The target was a DUF177 domain-containing protein from Campylobacterales.

Target sequence, possibly a single domain of the protein: MKIEFRKLPTVKKDFSTSLLSVKFEGTFCKISSTLAKFETTLRGTIECACCRCSETDTLDLDETFDFLVSDRVHKNEESEDLIIELNNDIIDFDEIIQSEVASFQSEYYLCDTCKENNEDFEKEF

Starting nanobody, numbered sequentially along the chain: QVQLQESGGGLVQAGGSLRLSCAVSGITVGSSALYWYRQAPGKQRELVAIIRLLGLRRYADSAKGRFTISRDNTKNTVYLQMDNLKPEDTAVYYCNAERAGVEYWGQGTQVTVSS

Modelled complex:
């Protein structure tokens, strides 16, 4: 699902989309000529592999994200809000879902069994 | 072409601090998931810190409370502030950016913590 930034409404609009067994839904609206506000949830299950034993595990996602989207560069070091900068005036929800799933998978390191034995993994040298 | 260039590594005494920088070109940090990894000699590469695309900062247990990942969208740069450094933090540190499942890596910067 893709939406052009310039076509975003100034009144809140609901959205719902899915990819990779994950549902991304919430509301969006323009709050200025260069900013839109998103209030969202990401729910579903994803598969992860243990770095040590390669066994597949599943993680349940139930995350809430409030963020801003901009069609231009903004200074965000002084703001608590996240500002995502668009590359081509298009909001691509599939890319957002793909990146979030990849990030959760990158944080997964060891299954419960390998966590209990992690000391031996690091000391074999 | 996409390029990531780490800097700010070096030799530091235990208990000291370093700030790593990663200059990014070819993609924008404001539209990417951003990662710091490290690899000590003879060990597997491990995730240290992440800024997810949707803004959550996460840290490995070994880094929690000591390291802070951040970004500056106007300079297109990613940072890792490392405080209270320990000898076990000695490693090559790598910056990584990811967009739509595609990853880009820097060449790494050496951090050495003396006791």
């Amino acid at each position: 699902m893709k939406i052009e930034f310039r076509k975003l409404p100034t009144v809140k609009k609901d959205f719902s989309t899915s990819l990779l067994s994950v549902k991304f839904e919430g509301t969006f609206c323009k709050i200025s000529s260069t900013l839109a506000k998103f209030e969202t949830t990401l729910r579903g299950t994803i598969e992860c592999a243990c770095c040590r034993c390669s066994e597949t595990d599943t993680l349940d996602l139930d995350e809430t994200f409030d963020f801003l989207v901009s069609d231009r560069v903004h200074k965000n070091e002084e703001s608590e809000d996240l500002i995502i900068e668009l590359n081509n005036d298009i909001i691509d929800f599939d890319e957002i879902i793909q990146s979030e799933v990849a990030s959760f998978q990158s944080e997964y390191y060891l299954c419960d069994t390998c966590k209990e034995n992690n000391e031996d993994f690091e000391k074999e040298f | 072409q996409v390029q990531l260039q780490e800097s700010g590594g070096g030799l530091v005494q235990a208990g000291g601090s370093l700030r790593l920088s990663c200059a990014v070109s070819g993609i924008t940090v404001g539209s990417s998931a951003l990662y710091w990894y490290r690899q000590a000699p003879g060990k597997q590469r491990e995730l240290v810190a992440i800024i997810r695309l949707l803004g959550l900062r996460r840290y490995a247990d070994s880094a929690k409370g000591r390291f802070t990942i951040s970004r500056d969208n106007t300079k297109n740069t990613v940072y890792l502030q490392m405080d209270n450094l320990k000898p076990e933090d000695t490693a090559v540190y790598y910056c990584n950016a990811e967009r739509a499942g595609v990853e880009y890596w820097g060449q790494g910067t050496q951090v050495t913590v003396s006791s």

All structures and binding effects here were predicted, not measured, and may be mistaken.

## Mutant 1: Y35L

Y35, in the nanobody's CDR1, hydrogen-bonded to target S103 and lay against S106. With leucine there, the design was expected to be a stronger binder, and the swap was kept. L35 gave up the hydrogen bond and only grazed S106. The contacts did not explain the gain, though a smaller side chain may have fitted more easily beside this target helix.

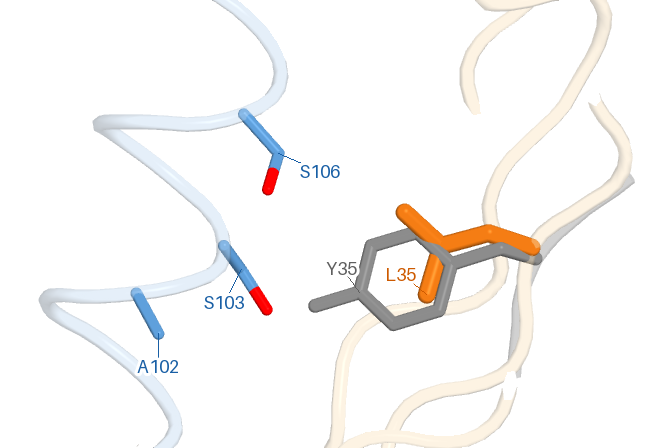
Y35L beside target A102, S103 and S106, with the old side chain gray, the new one orange and target residues blue. Only one of the repeated predictions is pictured each time, with dashes for its possible hydrogen bonds; a bond that most other predictions lack is treated as absent in the text.

## Mutant 2: G101L

G101, in CDR3, lightly brushed target Q98, S99 and A102. The mutant was a much poorer predicted binder and was dropped. Leucine packed against Q98, but the backbone of nanobody A100 lost its hydrogen bond to target S99. The added bulk probably pushed the loop out of place.

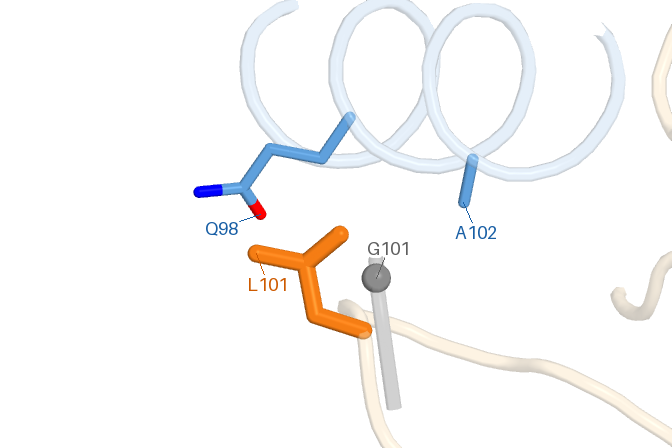
G101L with target Q98 and A102.

## Mutant 3: T28S

T28, in CDR1, made only slight contact with target E85. Serine gave a predicted binder of about the same strength, so threonine stayed. S28 hydrogen-bonded to E85, but such a bond may gain little over bonding to water.

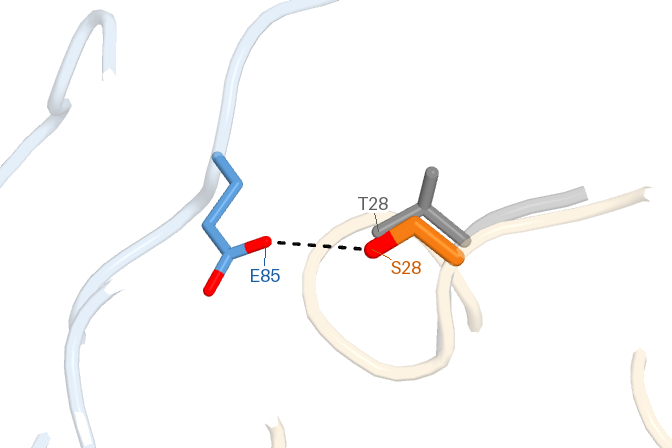
T28S next to target E85.

## Mutant 4: G30D

G30, in CDR1, formed a backbone-to-backbone hydrogen bond with target E85. The aspartate mutant was expected to be a far weaker binder and was set aside. It could not be placed reliably on the target. Such a close approach of two backbones may have left no room for a side chain.

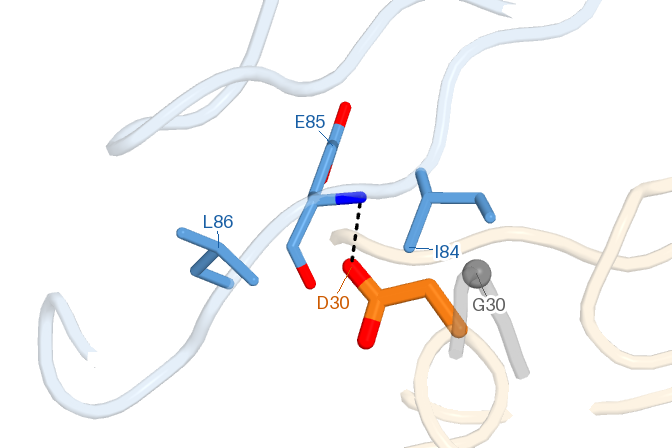
G30D near target I84, E85 and L86.

## Mutant 5: T28K

This swap put lysine in place of the CDR1 threonine that grazed target E85. The result was a better predicted binder, and Y35L+T28K became the best design so far. K28 lay along E85, formed a salt bridge with it and hydrogen-bonded to the backbone of target L86. Nanobody S31 gained a hydrogen bond to target N87, while nanobody N73 lost hold of E85. Lysine's reach and positive charge plausibly suited this acidic spot.

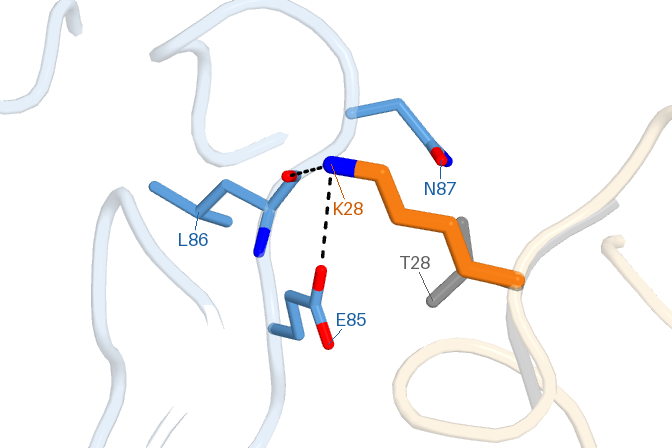
T28K with target E85, L86 and N87.

## Mutant 6: L56R

L56, in CDR2, had just a glancing contact with target F65. With arginine, the design was expected to be neither a stronger nor a weaker binder, and leucine was retained. R56 rested on F65 and hydrogen-bonded to the backbone of target T64. The cost of ordering a long, flexible side chain may have offset these contacts.

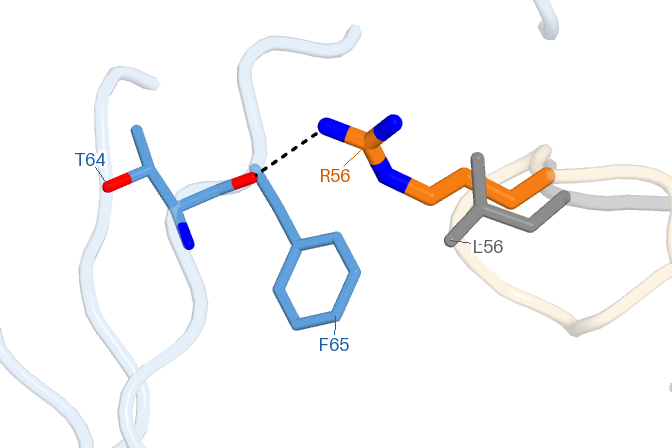
L56R beside target T64 and F65.

## Mutant 7: G101L

The CDR3 glycine that skimmed target Q98, S99 and A102 was again swapped for leucine, now with K28 present. This too was a much poorer predicted binder and was discarded. L101 met Q98 as before, and nanobody R52 gained contact with target E100. However, nanobody A100 again lost its bond to S99, nanobody E98 left A102, and the salt bridge from K28 to target E85 broke. The repeated loss at A100 suggested that leucine displaced the loop.

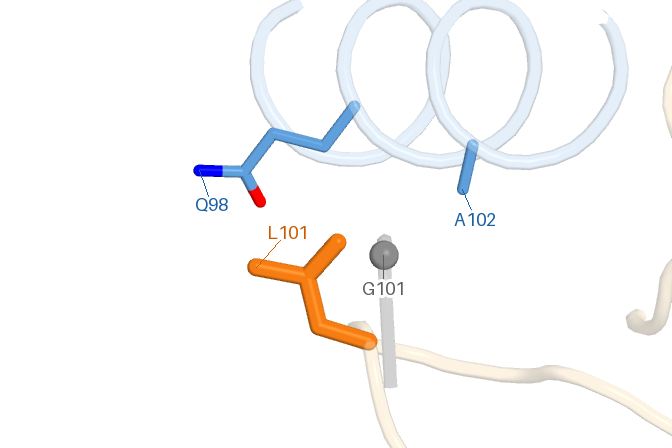
G101L in the K28 design, with target Q98 and A102.

## Mutant 8: G30W

Tryptophan replaced the CDR1 glycine whose backbone paired with target E85. A far weaker binder was expected, so glycine stayed. No dependable binding mode emerged. A large neutral residue failed just as the acidic one had, pointing to space or backbone shape more than charge.

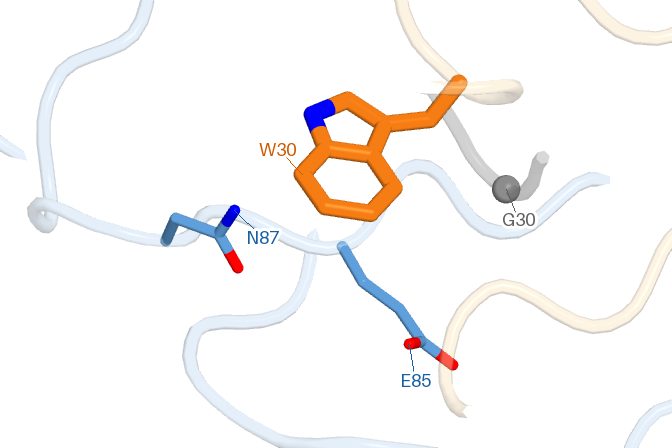
G30W near target E85 and N87.

## Mutant 9: L35F

L35, in CDR1, was only just in contact with target S106. Phenylalanine made a poorer predicted binder and was not kept. F35 touched S103 and S106 only faintly. Since leucine outperformed both tyrosine and phenylalanine, an aromatic ring seemed a less comfortable fit here.

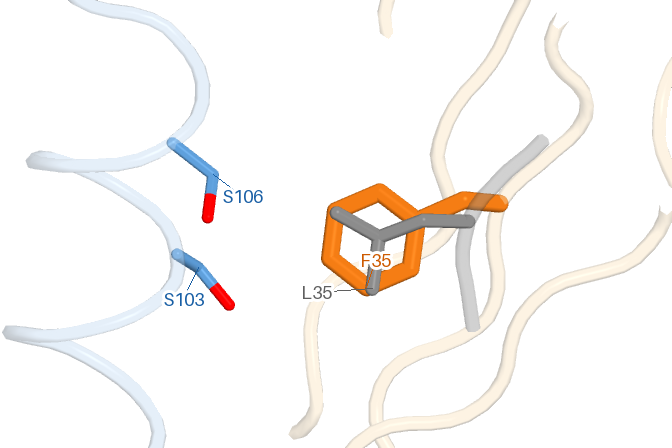
L35F facing target S103 and S106.

## Mutant 10: R58Y

R58, in CDR2, lay against target E107 and formed a salt bridge with it. The mutant was expected to be a weaker binder, and arginine remained. Y58 preserved the packing but could not pair charges, the likeliest cause of the decline. Nanobody R57 and R71 picked up bonds to target D81, and R52 met target E100. Meanwhile, nanobody K28 lost its salt bridge, and I50 and T74 parted from target E107 and V73, respectively.

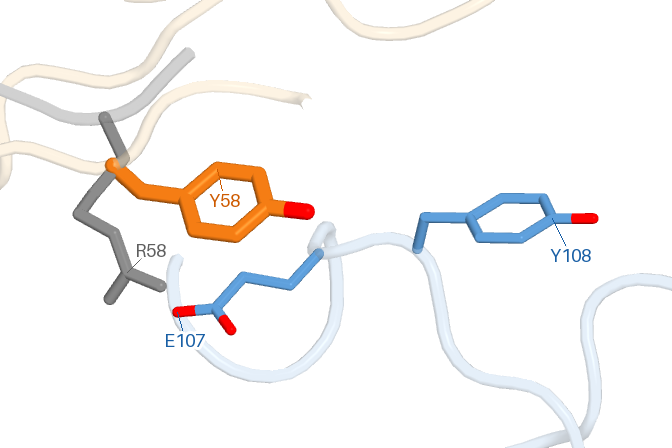
R58Y with target E107 and Y108.

## Mutant 11: L54N

L54, in CDR2, nestled against target F65, F67, I96 and E100, and its backbone hydrogen-bonded to E100. Asparagine yielded a better predicted binder, making Y35L+T28K+L54N the best design so far. N54 still touched both phenylalanines but shifted toward target L82 and I84, forming a backbone-to-backbone hydrogen bond with I83.

Nanobody R52 gained a salt bridge to E100, N73 bonded to target E85 again, and S31 traded target N87 for the backbone of E85. K28 lost its packing and salt bridge with E85. A polar residue was a surprising fit among such hydrophobic neighbors, but asparagine adopts turn conformations readily and may have let the loop pair with the target strand.

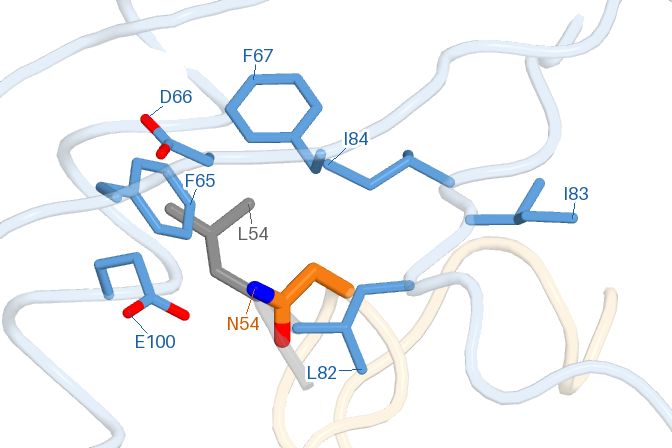
L54N among target F65, D66, F67, L82, I83, I84 and E100.

## Mutant 12: K28T

By now K28, in CDR1, only brushed target L86 and N87. Restoring threonine was expected to give a much weaker binder, so lysine stayed. The mutant had no reliable placement, although earlier designs had tolerated threonine. Lysine's sparse contacts did not explain this, but its charge may have mattered at longer range on this acidic target.

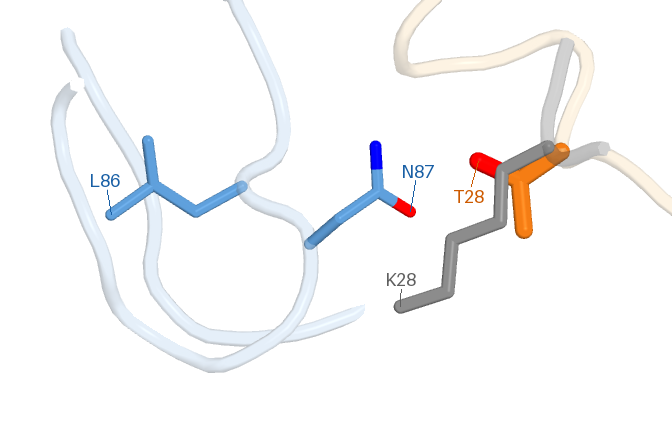
K28T laid onto the earlier design's pose, near target L86 and N87.

## Mutant 13: A100E

A100, in CDR3, sat against target E95, with its backbone hydrogen-bonded to S99. The glutamate mutant was a far poorer predicted binder and was rejected. Its position on the target was uncertain. A longer, negative side chain could have crowded the helix and been repelled by E95.

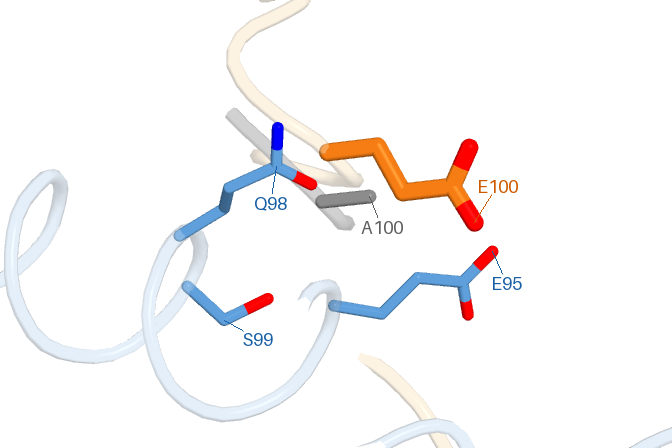
A100E laid onto the earlier design's pose, with target E95, Q98 and S99.

## Mutant 14: S31H

S31, in CDR1, hydrogen-bonded to the backbone of target E85. With histidine, a much weaker binder was expected, and serine was retained. No convincing complex was found. The ring was probably too large to sit where serine had bonded.

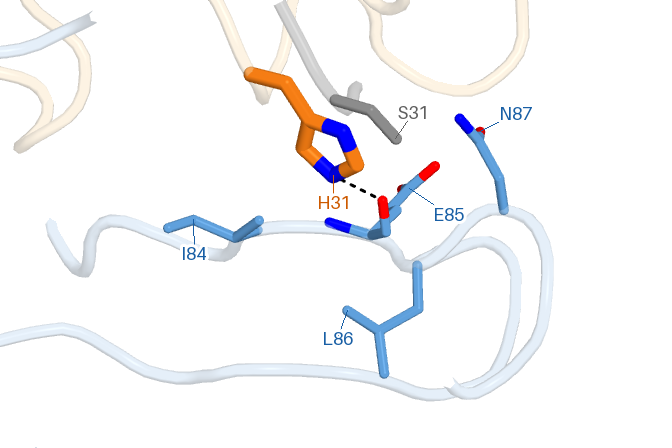
S31H beside target I84, E85, L86 and N87.

## Mutant 15: R52G

R52, in CDR2, formed salt bridges with target E100 and E107 and lay across S103 and F104. Glycine produced a far poorer predicted binder, with no well-defined placement, and was dropped. Removing the side chain presumably cost both the charge pairing and the packing along this helix.

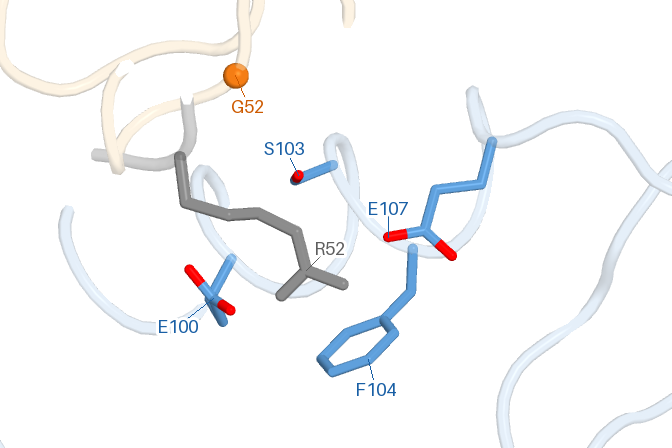
R52G with target E100, S103, F104 and E107.

## Mutant 16: I50E

I50, in CDR2, rested on target S103 and E107. The mutant was expected to be a much weaker binder and went no further. It did not settle into a trustworthy position, likely because it replaced nonpolar packing with a negative charge next to E107.

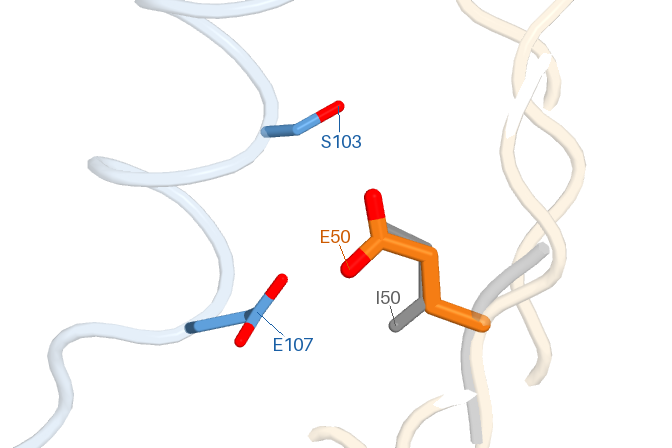
I50E laid onto the earlier design's pose, beside target S103 and E107.

## Mutant 17: G30A

This swap added a methyl group to the CDR1 glycine, still backbone-bonded to target E85. It gave a much poorer predicted binder and was not adopted. Again, no reliable complex emerged. That so small an addition failed suggested a very tight fit, or a backbone conformation accessible mainly to glycine.

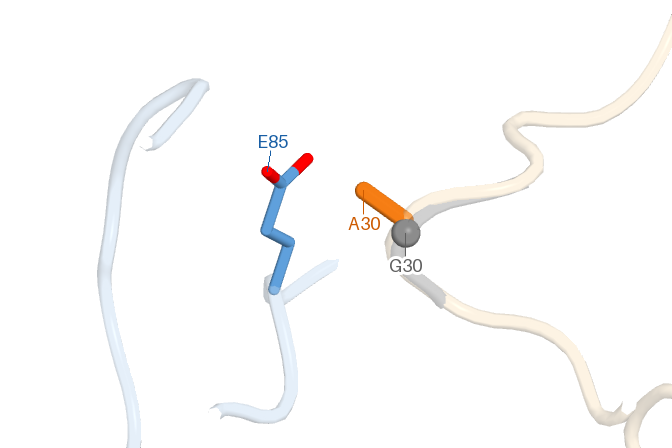
G30A laid onto the earlier design's pose, next to target E85.

## Mutant 18: G30T

Threonine took the place of the same glycine opposite target E85. This mutant was expected to be a far weaker binder, so G30 remained. Its placement was also uncertain. Threonine's branched side chain restricts the backbone, and its failure fitted the same steric explanation.

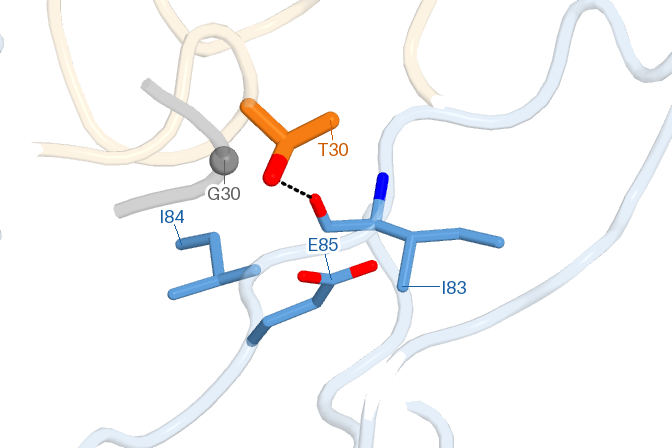
G30T near target I83, I84 and E85.

## Mutant 19: E98R

E98, in the nanobody's CDR3, packed against target S99 and A102. Arginine made a far poorer predicted binder and was discarded. No dependable arrangement was found. Despite the target's overall acidity, this spot offered small neutral residues, and arginine may have been too long for it.

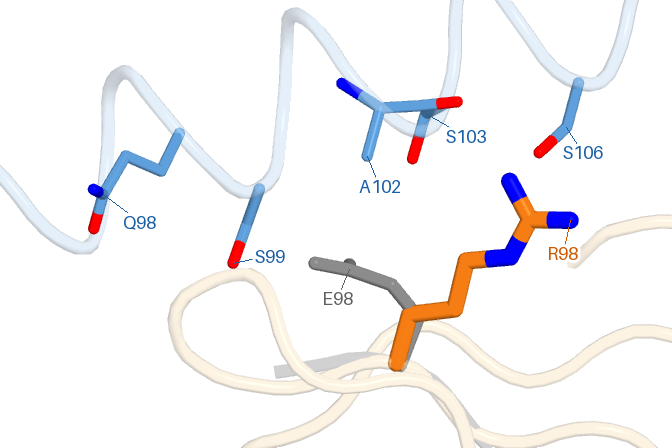
E98R laid onto the earlier design's pose, with target Q98, S99, A102, S103 and S106.

## The final design

The best design overall was Y35L+T28K+L54N. It was expected to be a far stronger binder than the starting nanobody, and its interface was modelled with confidence.

Final sequence: QVQLQESGGGLVQAGGSLRLSCAVSGIKVGSSALLWYRQAPGKQRELVAIIRLNGLRRYADSAKGRFTISRDNTKNTVYLQMDNLKPEDTAVYYCNAERAGVEYWGQGTQVTVSS

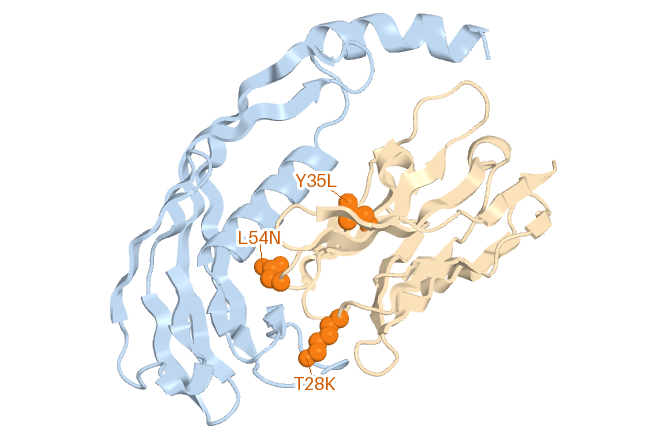
The final complex, with the target pale blue, the nanobody pale orange and the swapped side chains as orange spheres.

## What the predictions favored

Along the target's I83 to E85 strand, the predictions favored close backbone pairing through nanobody G30 and N54, supported by a small hydrogen-bonding serine at 31. Every replacement tried for G30 fared far worse. Nearby, lysine was preferred at 28, even without a lasting salt bridge.

On the target helix carrying E100 and E107, they favored arginines at nanobody positions 52 and 58, nonpolar isoleucine at 50, and leucine over an aromatic ring at 35. Nanobody L53 covered target I84, I96 and S99 but was never varied. CDR3 did best with E98 retained and small residues at 100 and 101, preserving the backbone bond to target S99.

The swaps to avoid were those that added bulk at close approaches, placed acidic side chains beside target glutamates, or removed the arginines paired with them. Extra contacts alone, as with T28S and L56R, did not make a better predicted binder.